The surface this binder covers is a β-strand bordered by loops and by helices rich in hydrophobic side chains. It belongs to an SGNH hydrolase-type esterase domain-containing protein from the oyster Crassostrea gigas.

The target sequence, possibly one domain of that protein: MPKIKCLLKVEDPPNFLVLHCGGNNIPGDKGEKSVDLRLKINNTLVSFAKLLPDTVLVWSQILPCQHWRGGVDHEATDMVRKRLNSFVATALIRTGGKYIRYPEIQIDCPHLFAPDGVHLSELGNQFFLYRLQQGLQTFITKPTEKVSPKLGELGPWLCYD

The starting design, an 84-residue minibinder: ELEFHFAIRREGNTYRVYDEDGRLLARIETSDPDEAARRIREVIRAEGYDIDPATIRLAVLEHLRLKPLVMLSPDGPLALFWKN

A model of the two together, with the target as the first chain:
Amino acid sequence: MPKIKCLLKVEDPPNFLVLHCGGNNIPGDKGEKSVDLRLKINNTLVSFAKLLPDTVLVWSQILPCQHWRGGVDHEATDMVRKRLNSFVATALIRTGGKYIRYPEIQIDCPHLFAPDGVHLSELGNQFFLYRLQQGLQTFITKPTEKVSPKLGELGPWLCYD
Amino acid sequence: ELEFHFAIRREGNTYRVYDEDGRLLARIETSDPDEAARRIREVIRAEGYDIDPATIRLAVLEHLRLKPLVMLSPDGPLALFWKN
Repeated sequence: MPKIKCLLKVEDPPNFLVLHCGGNNIPGDKGEKSVDLRLKINNTLVSFAKLLPDTVLVWSQILPCQHWRGGVDHEATDMVRKRLNSFVATALIRTGGKYIRYPEIQIDCPHLFAPDGVHLSELGNQFFLYRLQQGLQTFITKPTEKVSPKLGELGPWLCYD
Repeated sequence: ELEFHFAIRREGNTYRVYDEDGRLLARIETSDPDEAARRIREVIRAEGYDIDPATIRLAVLEHLRLKPLVMLSPDGPLALFWKN
């Protein structure tokens, strides 16, 4: 936060602020730590909204992992991720923000993940960057749209095996 | 609150990497975005951090007539965009 305040002394406010974070913070155990993470993210976004009232705030979906660190229940952990994304997106959209989704990036598409099952492969990164660009372009050309398109031109063609 | 350790600004073929205090760590001149991403990662690793290559790729994108400033942390990136 202090660094953005310093920037605003010498720069116009940005048109968009995209936040893509929290994936490394998804707890292995159910429930308790997810509440803290929701509050941390919400407080950060509220602070950005106050600091940058004319900037469009954009939540970028936390991506799934094939392998969650910490020896955890993977299905339960992925459900925490889904609920966190839904919570943040819903809260942000109600206050004029936007949401970017990555429909191609799913755990049943192993070619989109690096061998560690956590990071994206080079192809996965191409889908991520494509959808980020598409989302921002949508919000530039259609400012009343709140959520990036579900369907893209490329689709999940690697998942048809 | 989330903390950010680095900022990367791109202007044309010039990439400037800053630390959390706003000090310039490196000025990289290249027309090749793959070289830029590699060199930026080297700068960040020299500071003791290892940031996901996909995150660094955000800083080297030239898209949508937008000027990016990407702030990096272990928790994930924050990207600011200005229209050209």

Every structure here is a computed model of the complex, and every binding outcome is a prediction, not a measurement.

At the start, binder residues 77 to 81 form a strand that pairs with the target's strand, while a helix and several loops reach the surface around it. Mutations always refer to the binder, and each mutant is made from the template, meaning the best design so far.

Could you tell me whether p.Asp19Ser improves affinity for the target? No, predicted affinity is about steady. In its binder loop, Asp19 only grazes target Lys3, and serine makes no lasting contact, so little seems to depend on this side chain. The template stays.

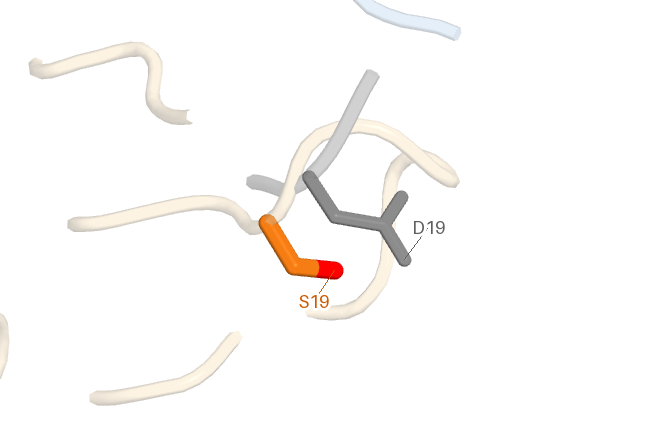
The p.Asp19Ser site, with the old side chain gray and the new one orange; target residues, blue in these close-ups, are too distant to appear here. Here and below, any dashes link polar atoms that lie close in one sampled model; the text goes by what most predictions agree on, which may be fewer bonds.

Is it true that p.Ala79Val with p.Lys83Leu would leave binding unaffected? No, binding is predicted to drop. The binder shifts, and its strand residue 79 trades a backbone hydrogen bond with target Val18 for one with His20. Just past the strand, Leu83 settles against target Phe16 and Leu136. The altered pairing may cost more than this packing repays, though neither mutation can be blamed alone.

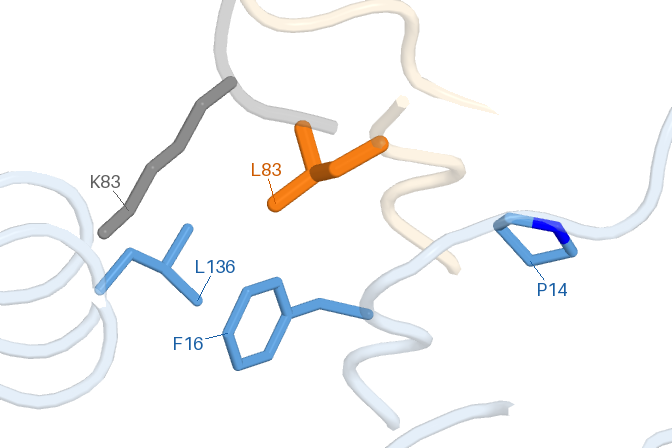
The p.Lys83Leu site beside target Pro14, Phe16 and Leu136, with the old binder laid onto the new pose.

How would p.Glu1Leu with p.Phe81Gln change the interaction? It would weaken it greatly, by prediction. In the template, the N-terminal Glu1 hydrogen-bonds to target Ser47, and strand residue Phe81 rests on target Phe16, Val18 and Leu136. The mutant cannot be placed reliably on the target. Polar glutamine probably suits that greasy patch poorly, but either mutation could contribute.

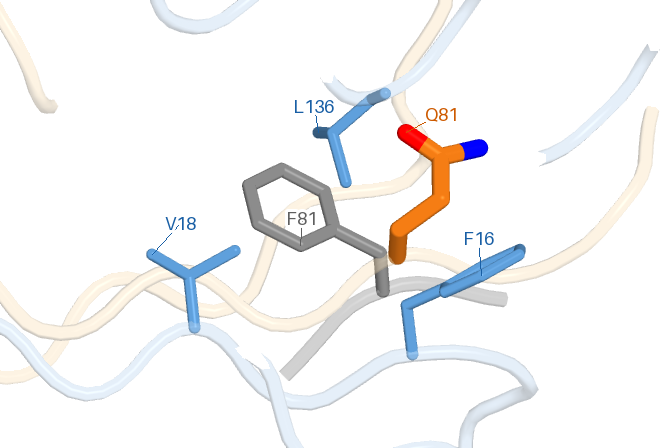
The p.Phe81Gln site with target Phe16, Val18 and Leu136.

Would ordering p.Phe4Arg give me a better binder? No, a far worse one is predicted. The binder's loop residue Phe4 brushes target Lys3 and Leu19, whereas arginine finds no steady partner, and binder residues 1 and 2 lose contacts too. A positive charge may be unwelcome beside a lysine and a leucine, though such light contacts hardly explain so large a loss.

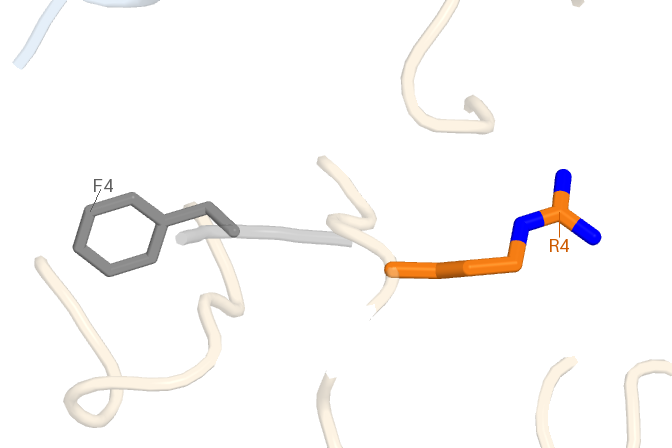
The p.Phe4Arg site, with the old binder laid onto the new pose and no target residue near enough to draw.

Can you say whether p.Glu1Lys with p.Trp82Glu improves affinity? No, predicted affinity drops steeply. The template's loop residue Trp82 lies against target Leu7, Pro13 and Pro14 and hydrogen-bonds to the target backbone at Asp12 and Pro13. Glutamate offers neither the broad ring nor its hydrogen-bond donor, while Lys1 reverses the charge beside target Serine 47. No dependable model of the complex emerges, so the cause remains uncertain.

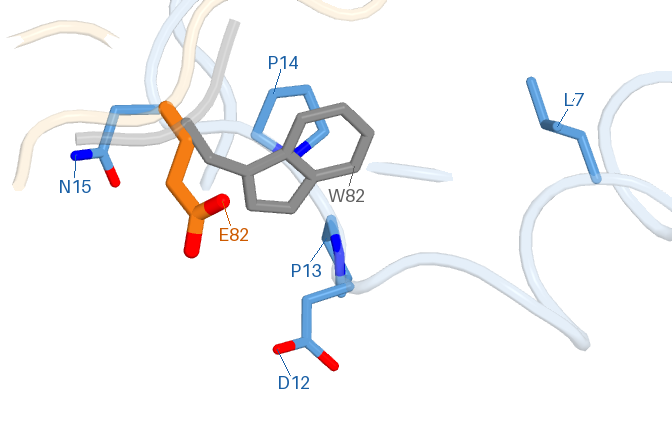
The p.Trp82Glu site with target Leu7 and Asp12 through Asn15.

Is it true that p.Leu58Trp with p.Gly76Met would leave binding unchanged? No, modelled binding falls sharply. Leu58, on the binder's second helix, fits against target Phe128, Leu129 and Leu132, and Gly76, at the start of the pairing strand, skims target His20 and Cys21. Both replacements add bulk, so crowding is plausible, but the mutant's placement is too uncertain to confirm it.

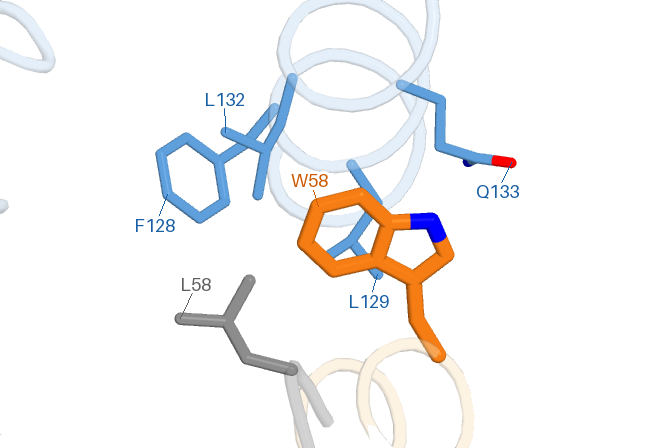
The p.Leu58Trp site, laid onto the template's pose, with target Phe128, Leu129, Leu132 and Gln133.

How would p.Asp75Asn with p.Lys83Val change the interaction? It is expected to weaken it severely. Binder loop residue Asp75 has a salt bridge to target Lys40 and a backbone bond to target Gly22. In the shifted complex, neutral Asn75 has neither, while Val83 meets target Phe16 and Leu136. Losing the charge pair may matter, but both mutants that replace Lys83 shift and fare worse, so that position is also suspect.

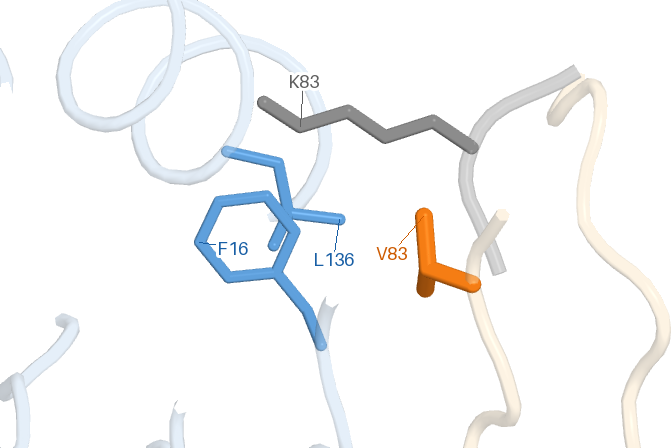
The p.Lys83Val site with target Phe16 and Leu136, the old binder laid onto the new pose.

Would ordering p.Ala7Phe give me a better binder than I have now? Yes, a better one is predicted. Ala7, on the binder's first strand, has no steady target contact, but phenylalanine reaches target Lys3, plausibly using the lysine's hydrocarbon stem as a resting place. The gain comes despite lost contacts at binder residues 1 and 2, and this mutant becomes the template.

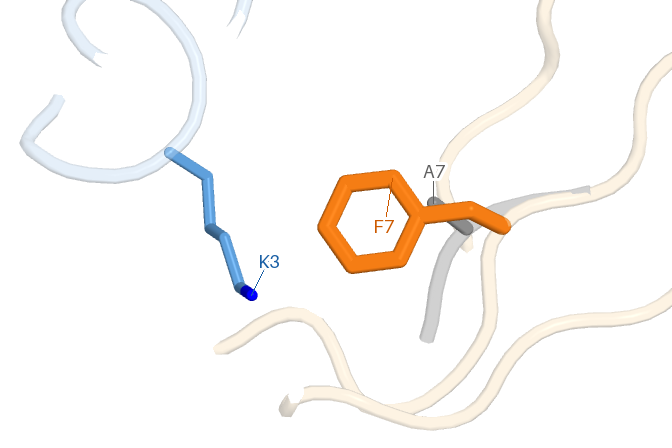
The p.Ala7Phe site with target Lys3.

Could you tell me whether p.Leu2His with p.Phe7Leu improves affinity? No, computed affinity drops. Leu7 fails to keep the contact with target Lys3, and in the N-terminal loop His2 gives up leucine's faint touch on target Leu19 and Thr44. This fits a need for reach at position 7, although histidine may share the blame.

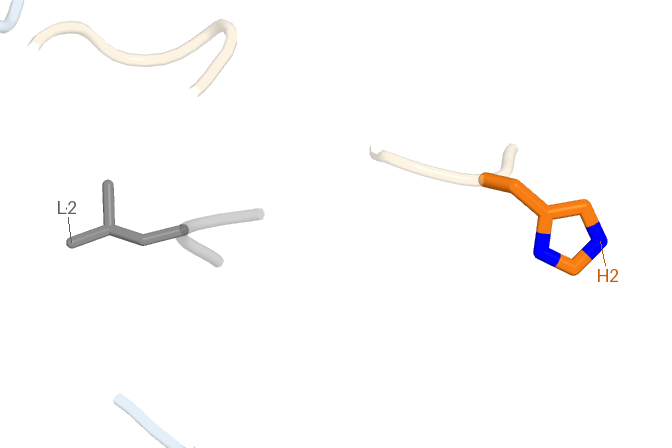
The p.Leu2His site, with the old binder laid onto the new pose and no target residue within drawing range.

Is it true that p.Leu2Ile with p.Ala79Ile would leave binding unaffected? No, binding is predicted to rise. Where Leu2 is loosely engaged, Ile2 nestles against target Cys21, Lys40 and Thr44, and its backbone hydrogen-bonds to that threonine. Binder Glu1 regains target Ser47 and adds Asn43 and Thr44, while Ile79 keeps its backbone pairing with target Val18. A better-seated N-terminus may be the reason, but the mutations are not tested apart, and both enter the template.

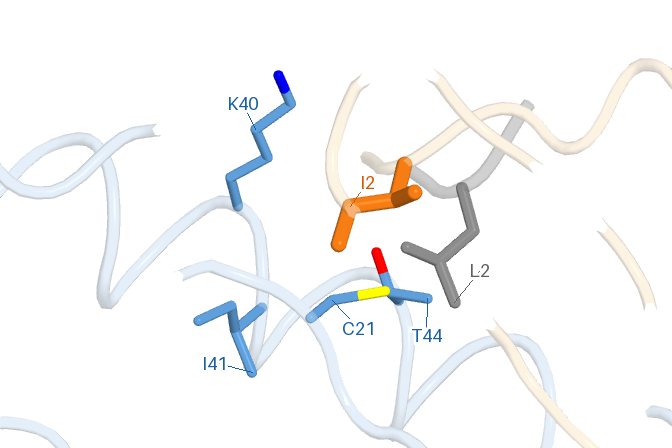
The p.Leu2Ile site with target Cys21, Lys40, Ile41 and Thr44, the old binder laid onto the new pose.

How would p.Ile2Phe with p.Gly76Ala change the interaction? In the model, it would weaken it greatly. Phe2 keeps isoleucine's packing partners and adds target Gly22 and Ile41, and Ala76 leans on target Cys21. However, the backbone bond to target Thr44 disappears, and binder Glu1 leaves target Asn43, Thr44 and Ser47. Extra bulk at either site may unseat the N-terminus even while adding contacts.

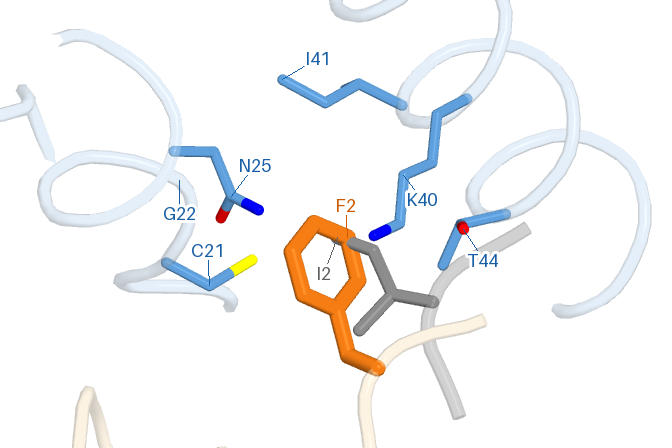
The p.Ile2Phe site with target Cys21, Gly22, Asn25, Lys40, Ile41 and Thr44.

Would ordering p.Glu1Met with p.Leu69Met give me a better binder? No, the prediction is a worse one. Methionine at binder position 1 touches target Met1, Thr44 and Ser47 but lacks glutamate's hydrogen bond to the serine. On the binder's fourth strand, Met69 sits against target Leu7, which leucine only grazes. That added packing apparently fails to offset the pair's costs.

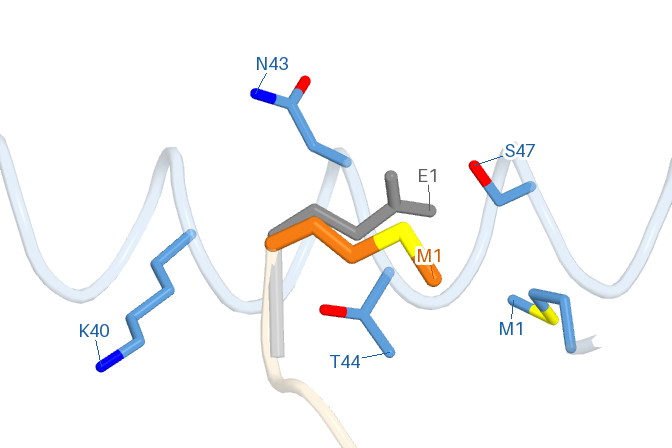
The p.Glu1Met site with target Met1, Lys40, Asn43, Thr44 and Ser47.

Can you say whether p.Trp82Phe improves affinity? No, predicted affinity falls a long way. Phenylalanine still covers target Pro13 and Pro14, but it has no ring NH, and the hydrogen bond to the backbone of target Asp12 is gone. Aromatic character alone seems insufficient, so tryptophan's donor, its larger ring or both probably matter.

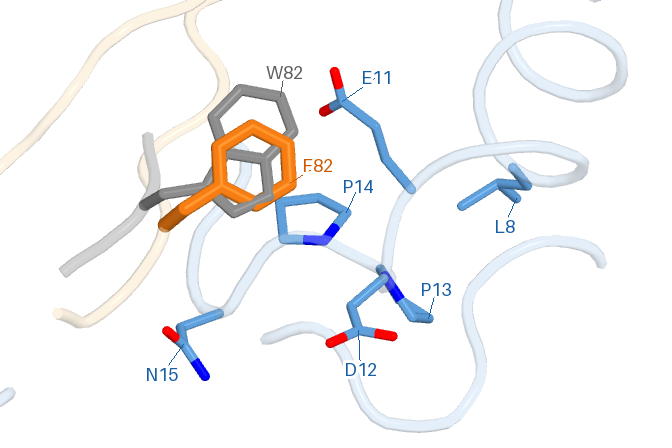
The p.Trp82Phe site with target Leu8 and Glu11 through Asn15.

Is it true that p.Leu64Asn with p.Trp82Phe would leave binding as it is? No, computed binding drops heavily. Binder loop residue 64 merely swaps a glancing contact with target Gln133 for one with Gln137, and Phe82 again lacks the bond to target Asp12. Since p.Trp82Phe alone fares far worse, it could account for this result.

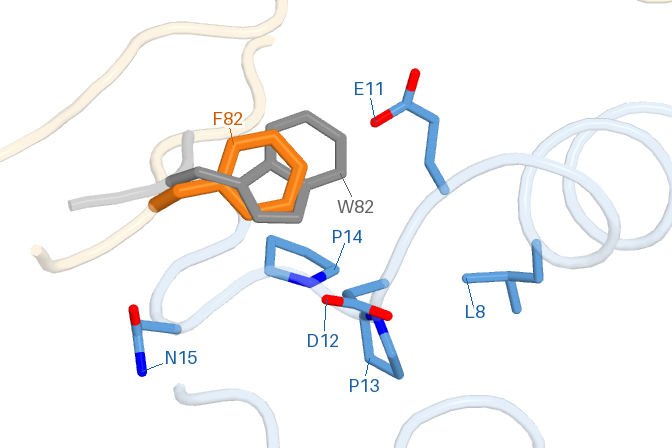
The p.Trp82Phe site in the double mutant, with target Leu8 and Glu11 through Asn15.

How would p.Glu1Ile change the interaction? It is predicted to weaken it drastically. Glu1 lies along target Asn43 and Thr44 and hydrogen-bonds to target Ser47, whereas isoleucine only skims target Lys40. This polar stretch of helix seems to suit glutamate. The serine bond is unlikely to be the whole story, since some earlier mutants lose it without harm.

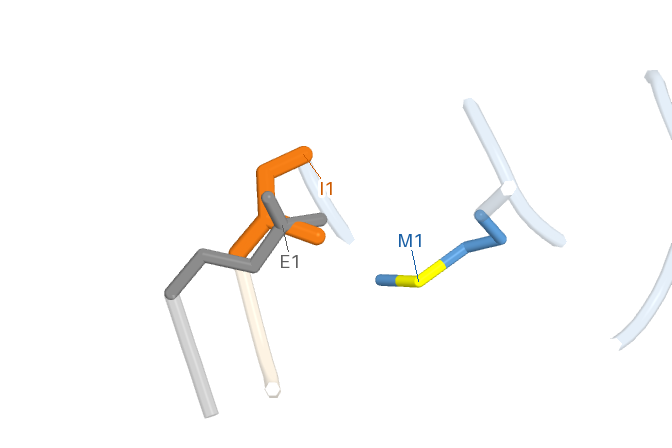
The p.Glu1Ile site with target Met1, the old binder laid onto the new pose.

Would ordering p.Leu80Ile give me a better binder? No, a much worse one is expected. In the pairing strand, isoleucine keeps leucine's contacts with target Pro14 and Leu17 and even adds target Ile4. Elsewhere, binder Leu66 and Asp75 lose their packing on target Leu136 and Asn25, respectively. The contacts do not clearly explain a loss this large.

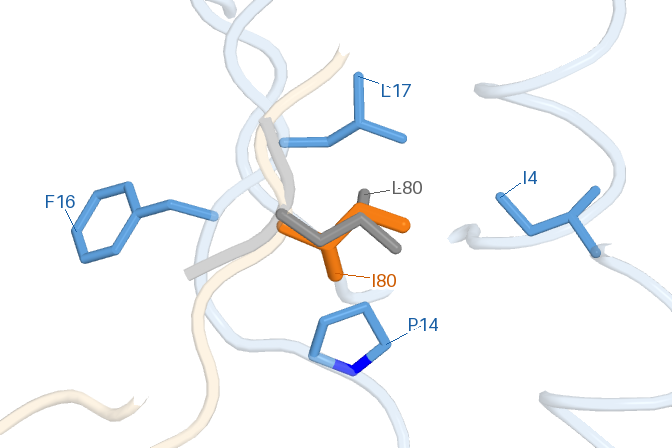
The p.Leu80Ile site with target Ile4, Pro14, Phe16 and Leu17.

Could you tell me whether p.Leu69Val with p.Pro77Phe improves affinity? Yes, predicted affinity improves. In the pairing strand, Phe77 keeps proline's backbone bond and packing with target His20 and extends to target Phe128, while Val69 gives up a faint contact with target Leu7. The new aromatic contact is a plausible cause, though neither mutation is tested alone. Both join the template.

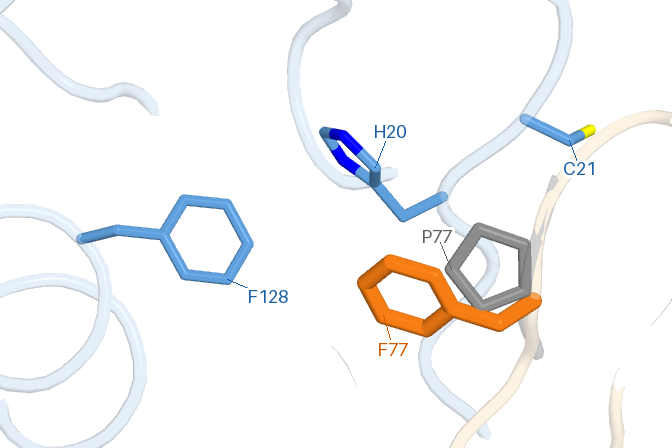
The p.Pro77Phe site with target His20, Cys21 and Phe128.

That template is the best design overall and is predicted to bind far better than the start, with a confidently modelled interface. It carries p.Leu2Ile, p.Ala7Phe, p.Leu69Val, p.Pro77Phe and p.Ala79Ile.

Its sequence: EIEFHFFIRREGNTYRVYDEDGRLLARIETSDPDEAARRIREVIRAEGYDIDPATIRLAVLEHLRLKPVVMLSPDGFLILFWKN

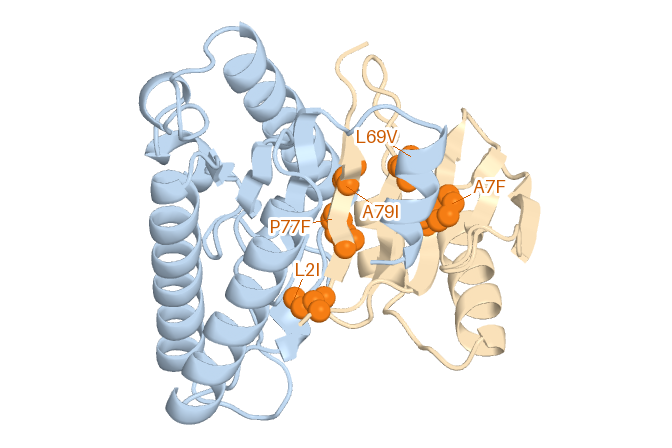
The whole final complex, with the target pale blue, the binder pale orange and the side chains that differ from the start as orange spheres.

Against this target, the predictions favor a hydrophobic binder strand whose backbone pairs with the target from Asn15 to His20. In the best design, Phe77 reaches target Phe128, Leu78 and Leu80 rest on target Leu17, Ile79 maintains the pairing, and Phe81 covers target Phe16, Val18 and Leu136. Beyond the strand, they favor tryptophan at binder position 82 for packing and hydrogen bonding, phenylalanine at 7 to reach target Lys3, and an N-terminal loop with acidic Glu1, branched Ile2 and aromatic Phe4.

The models argue against a hydrophobic residue at binder position 1, arginine at 4, and even the mild-looking p.Leu80Ile and p.Trp82Phe. With less certainty, because the evidence comes from paired mutations, they also favor keeping binder Asp75 opposite target Lys40, retaining Phe81 and Lys83 in the binder, and avoiding extra bulk at its positions 2, 58 and 76.